An arginine projects from a loop of the target, a Flavobacteriaceae Arm DNA-binding domain-containing protein, and meets tyrosines of an antibody Fv. Other basic residues and a hydrophobic patch complete the site. Every structure and outcome here is computed, and none comes from a binding measurement.

Target sequence: MQTNSTFSVLFFTRKPRGKSKNHSVYARVTINGKCSEISLKRSVSLNNWDSHKGRALGNNEKARVLNLYLDRVYNKFLDCHKQLIEEGISL

Starting antibody: VH: QVQLVQSGAEVKKPGASVKVSCKASGYLLFILQLNWVRQAPGQGLEWMGWIDLDGDDTNYAQKVQGRVTMTADTSTSTAYMDLRSLRSDDTAVYYCARFTDIVNFPFFFGRDVWGQGTTVTVSS VL: DIVMTQTPLSLSVTPGQPASISCKSSQSLVDDDGRTYLYWYLQKPGQPPQLLIYEASNRASGVPDRFSGSGSGTDFTLKISRVEAEDVGIYYCMQGYDDSPTFGQGTKVEIK

Antibody residues are marked HC (heavy chain) or LC (light chain), and unmarked residues belong to the target. Numbering is sequential along each chain. The starting antibody is the first working design.

What do HC D52→L and LC Y97→K do together?

Result: They are expected to reduce affinity and are dropped. HC D52 forms a salt bridge with R42, while LC Y97 lies against the loop arginine, R17, and makes a backbone hydrogen bond to it. The variant has no reliable pose, but losing an acid and adding a lysine plausibly suits this basic surface poorly.

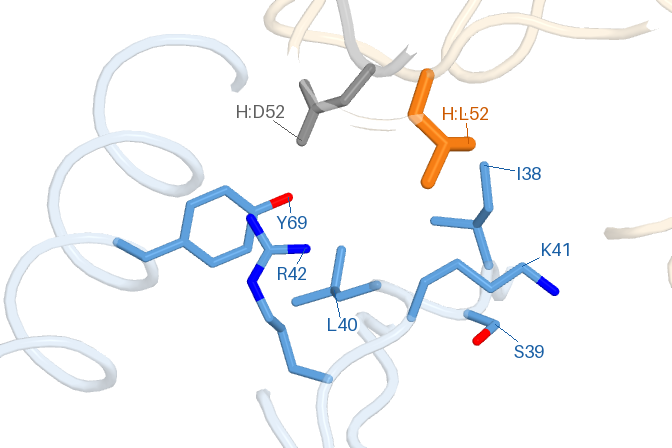
HC D52→L near K41, R42 and Y69, with the old side chain gray, the new one orange and target residues blue. Each close-up shows one of several predicted models, with close polar atoms joined by dashes; the text goes by what most predictions agree on, which may be fewer bonds.

How do HC P106→S, LC Y37→F and LC Y97→R fare?

Result: The modelled interaction gets weaker, so the working design stays. HC P106 only grazes K34 and S36, whereas both tyrosines hydrogen-bond to R17. The new geometry is uncertain, though phenylalanine lacks the hydroxyl and arginine may repel R17.

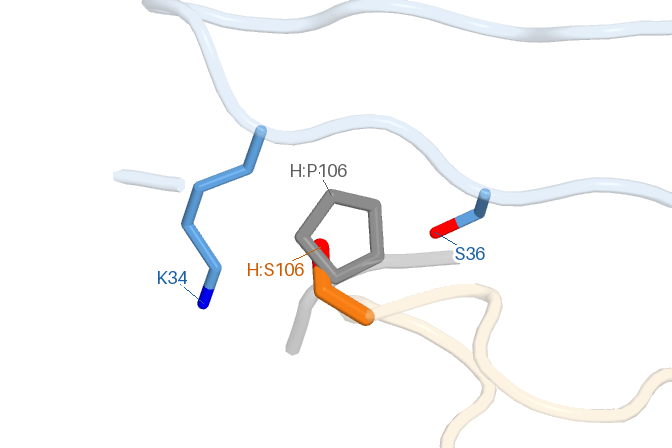
HC P106→S beside target K34 and S36.

What follows from HC Q33→K with HC V103→D?

Result: Predicted affinity falls, and neither mutation is kept. HC Q33 brushes K41, and HC V103 rests on E37. Each new residue could face a like charge, although no dependable pose confirms this.

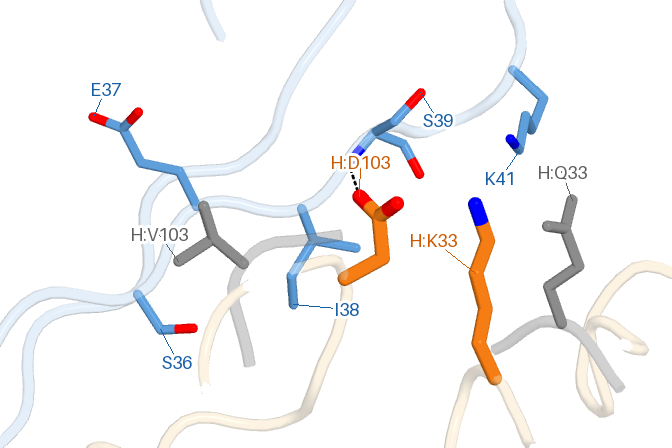
HC V103→D and HC Q33→K with target E37, I38 and K41.

What about HC L32→S with LC D32→L?

Result: This pair is expected to reduce affinity and is set aside. HC L32 originally sits against I38, and LC D32 against K15. The new contacts are unresolved, but serine may sacrifice hydrophobic packing, and leucine removes an acid near a lysine.

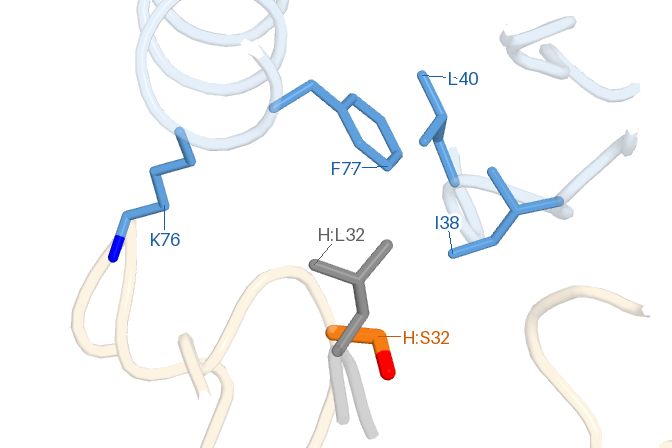
HC L32→S among target I38, L40, K76 and F77.

How does a design with HC D52→Y, HC D54→Y and LC Y97→Q compare?

Result: Its modelled interaction is weaker, and it is discarded. The aspartates pair with R42 and K76, respectively, and LC Y97 lies on R17. Tyrosines cannot replace those salt bridges, a possible explanation for a variant that cannot be placed reliably.

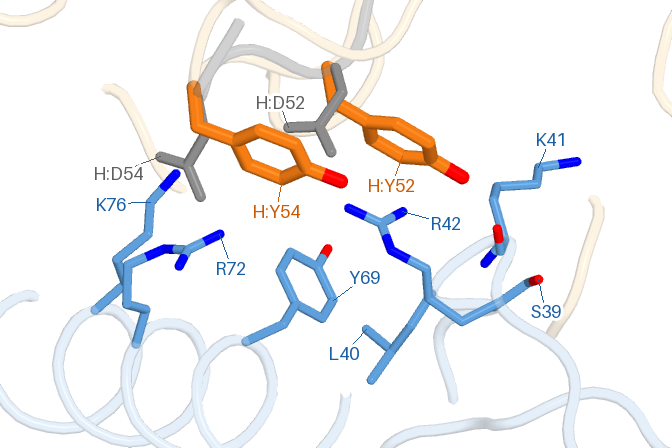
HC D54→Y and HC D52→Y, laid onto the earlier pose, near target R42, Y69 and K76.

What happens with HC Q33→E and HC V103→T?

Result: Predicted affinity is about level, so the working design stands. Glutamate could complement K41, and threonine preserves valine's branched shape beside E37. With the pose uncertain, contacts cannot show whether the mutations are neutral or cancel out.

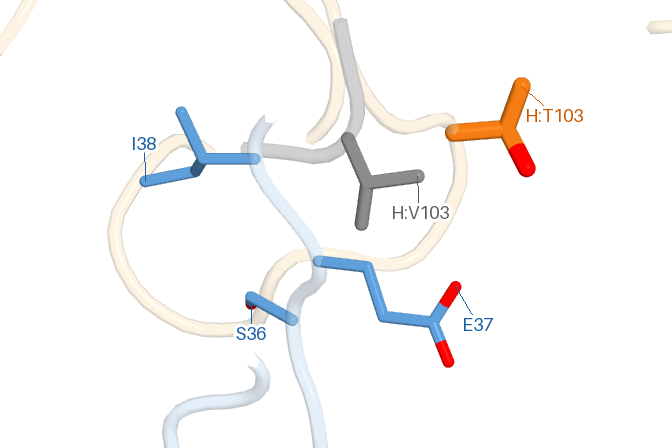
HC V103→T, laid onto the earlier pose, beside target S36, E37 and I38.

Where do HC D101→E and HC I102→F lead?

Result: They are expected to enhance affinity, and both enter the working design. HC D101 has no stable partner, whereas glutamate forms a salt bridge with K41, probably through its longer reach. HC I102 touches I38, but the phenylalanine finds no lasting contact here. Elsewhere, HC F30 gains C80 and HC F105 loses F77. Neither mutation can be credited alone.

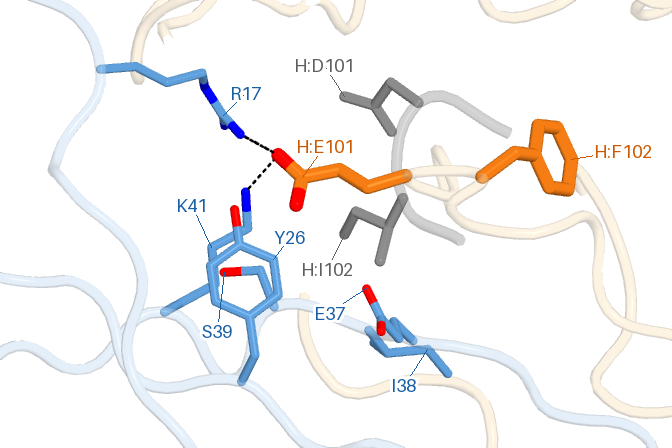
HC I102→F and HC D101→E near target I38, S39 and K41.

What is the effect of HC L28→F plus HC V103→I?

Result: The modelled interaction gets stronger, and both are carried forward. Like valine, HC I103 packs against E37 and pairs with its backbone, but it adds a backbone hydrogen bond to S36. The larger side chain may seat the loop better along this strand. Neither residue at HC position 28 makes a steady contact at this stage.

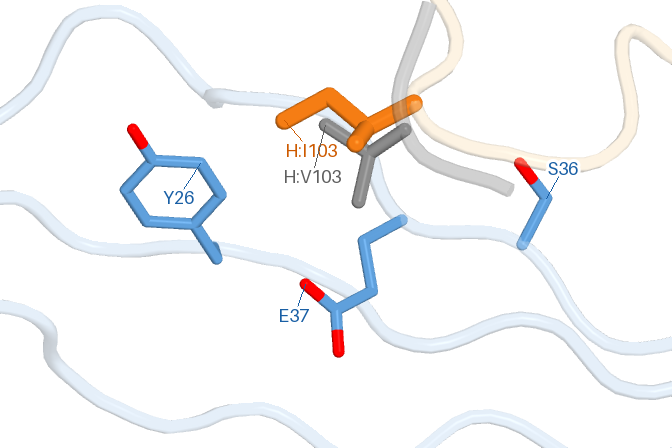
HC V103→I beside target Y26, S36 and E37.

How do HC L29→S, HC F107→P and HC F108→L play out?

Result: Affinity is expected to drop, so none is retained. HC L29's contact with K76 disappears. HC F107 covers V29, I31, K34, S36 and L91, whereas proline only skims L91. At HC position 108, packing shifts from L84 and I89 to I31 and L91. HC I103 also loses its S36 bond, suggesting a wider loop disturbance.

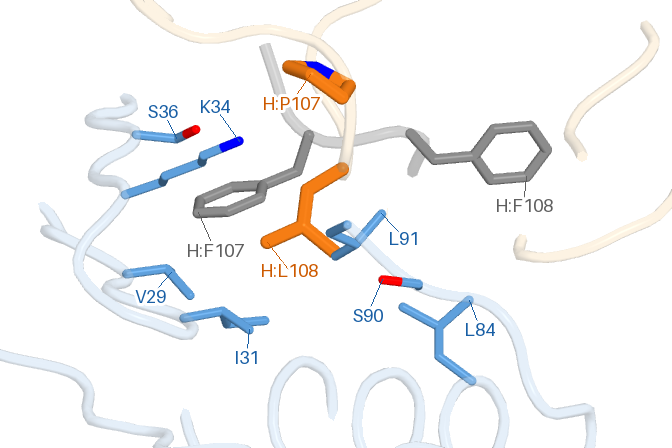
HC F108→L and HC F107→P among target V29, I31, L84 and L91.

What comes of LC D31→Q with LC Y37→N?

Result: The modelled interaction gets much weaker, and the pair is dropped. LC Y37 lies against R17 and hydrogen-bonds to it, with LC D31 at the fringe. Neither replacement holds a target contact, and the salt bridge from LC R35 to E37 goes too. Asparagine is probably too short to stand in for tyrosine.

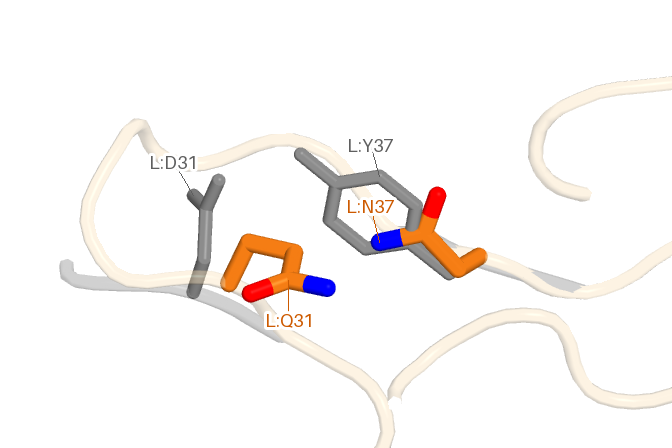
LC Y37→N and LC D31→Q, with the old binder laid onto the new pose and no target residue close enough to draw.

What if HC F102→L accompanies LC Y37→G?

Result: A large loss of affinity is predicted, leaving the working design unchanged. There, HC F102 now nestles against S36, I38 and F77. Leucine may fill that space less well, and glycine removes the side chain that meets R17, though the variant's placement is unreliable.

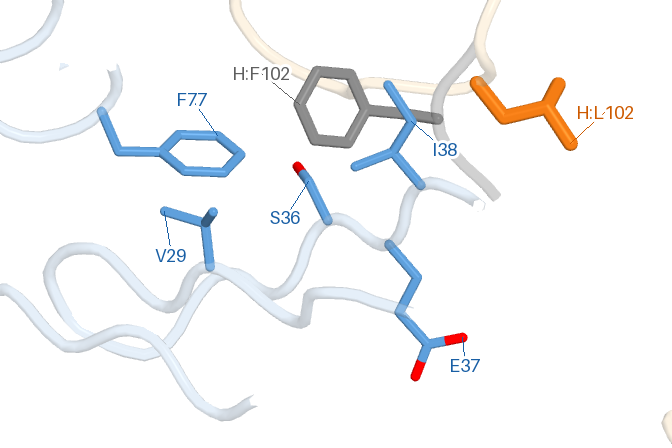
HC F102→L near target S36, I38 and F77.

How does HC I103→V combine with LC Y37→F?

Result: The pair is expected to reduce affinity and is not adopted. Phenylalanine still touches R17 but loses the hydrogen bond. Valine only brushes C35, S36 and E37, without isoleucine's backbone bonds. HC E101 regains a K41 salt bridge absent from the working design's model, apparently without making up the difference.

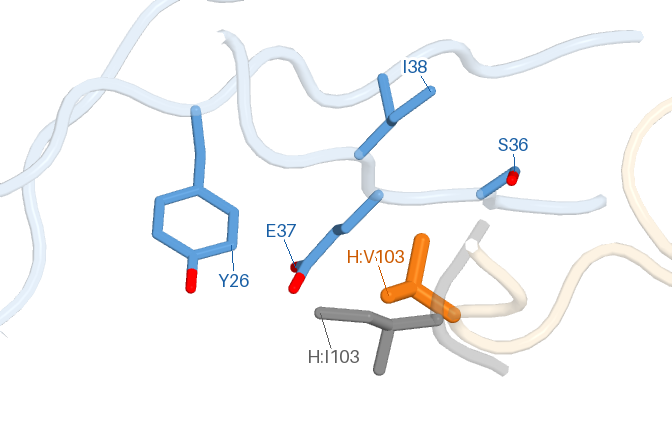
HC I103→V beside target Y26, S36, E37 and I38.

What do HC D54→E, HC F107→P and LC G96→N bring?

Result: The modelled interaction strengthens, making this the working design. HC E54 keeps the K76 salt bridge, packs against Y69 and K76, and adds a backbone hydrogen bond to R72. Proline gives up HC F107's broad packing, while LC N96, like glycine, hardly reaches R17. Elsewhere, HC F28 bonds to Q83, HC D52 bonds to Y69 and HC W50 meets K41, although HC L32 loosens from I38 and HC I103 loses its S36 bond. The longer acid is a plausible contributor, but is never tested alone.

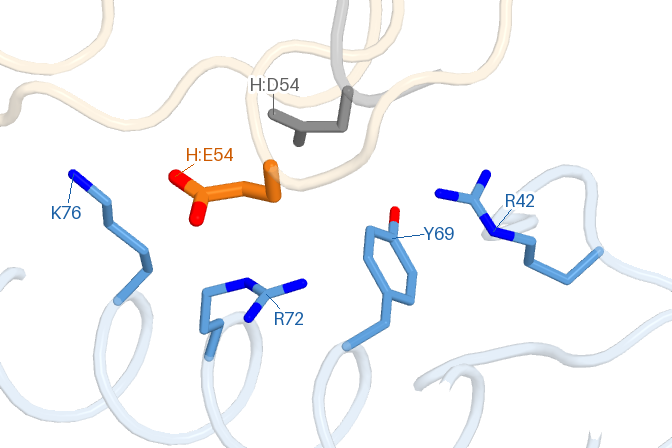
HC D54→E among target R42, Y69, R72 and K76.

How do HC L32→Y and LC D99→S affect things?

Result: They are expected to reduce affinity sharply and are discarded. LC D99 forms salt bridges with R17 and K41, whereas serine offers only a hydrogen bond to K41. Tyrosine engages I38 more fully than leucine, but HC F28 loses Q83 and L84 as HC Y27 and HC L29 gain helix contacts. Lost charge, a displaced loop or both could be responsible.

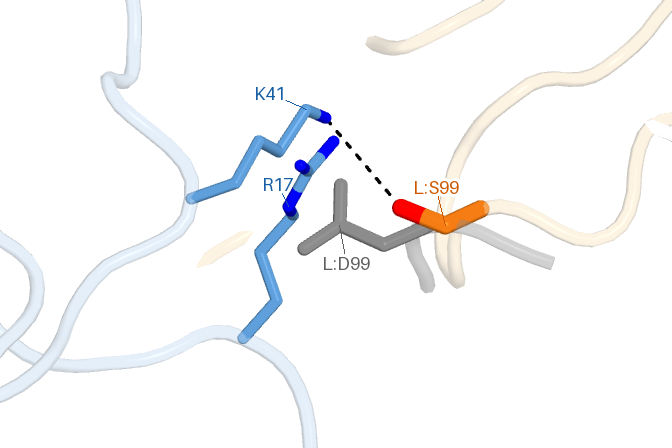
LC D99→S with target R17 and K41.

What does HC I103→K with LC D32→S produce?

Result: The modelled interaction weakens, and the working design is kept. Lysine preserves the backbone pairing with E37 but forms no salt bridge, and serine, like aspartate, just grazes K15. R17 swaps its salt bridge from LC D99 to LC D31. These contacts do not clearly explain the decline.

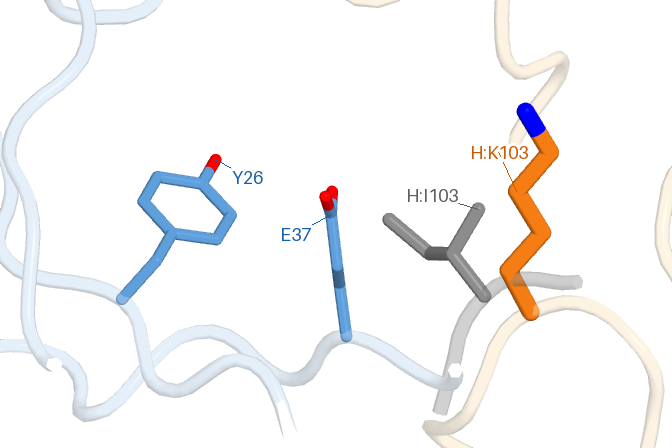
HC I103→K beside target Y26 and E37.

The best design overall carries HC L28→F, HC D54→E, HC D101→E, HC I102→F, HC V103→I, HC F107→P and LC G96→N. Its interface is modelled with confidence, and its predicted binding is far stronger than the starting antibody's.

Final sequence: VH: QVQLVQSGAEVKKPGASVKVSCKASGYFLFILQLNWVRQAPGQGLEWMGWIDLEGDDTNYAQKVQGRVTMTADTSTSTAYMDLRSLRSDDTAVYYCARFTEFINFPPFFGRDVWGQGTTVTVSS VL: DIVMTQTPLSLSVTPGQPASISCKSSQSLVDDDGRTYLYWYLQKPGQPPQLLIYEASNRASGVPDRFSGSGSGTDFTLKISRVEAEDVGIYYCMQNYDDSPTFGQGTKVEIK

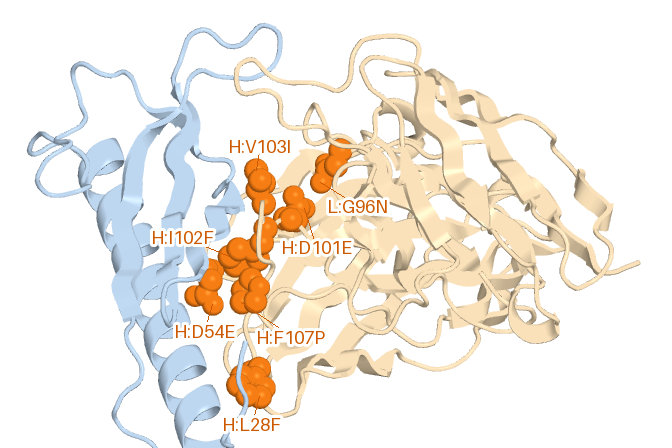
The whole final complex, with the target pale blue, the binder pale orange and side chains that differ from the start as orange spheres.

The predictions favor acids facing the target's basic residues: HC D52 and HC D57 at R42, HC E54 at K76, HC E101 at K41, LC D99 between K41 and R17, and LC D31 and LC D33 at R14. Around R17 they favor the tyrosines LC Y37 and LC Y97.

For the hydrophobic patch they favor aromatic rings, with HC F102 on I38 and F77, and HC F28, HC F30 and HC F109 along the helix bearing C80 and L84. Branched, nonpolar HC I103 suits the strand at E37, while the ring at HC position 107 can be spared in at least one combination.

Because mutations come in groups, these preferences are inferences. The predictions argue against neutralizing salt-bridging acids, adding positive charge near R17 or K41, replacing either tyrosine at R17, putting a charge at HC position 103, or exchanging HC L32 for serine or tyrosine.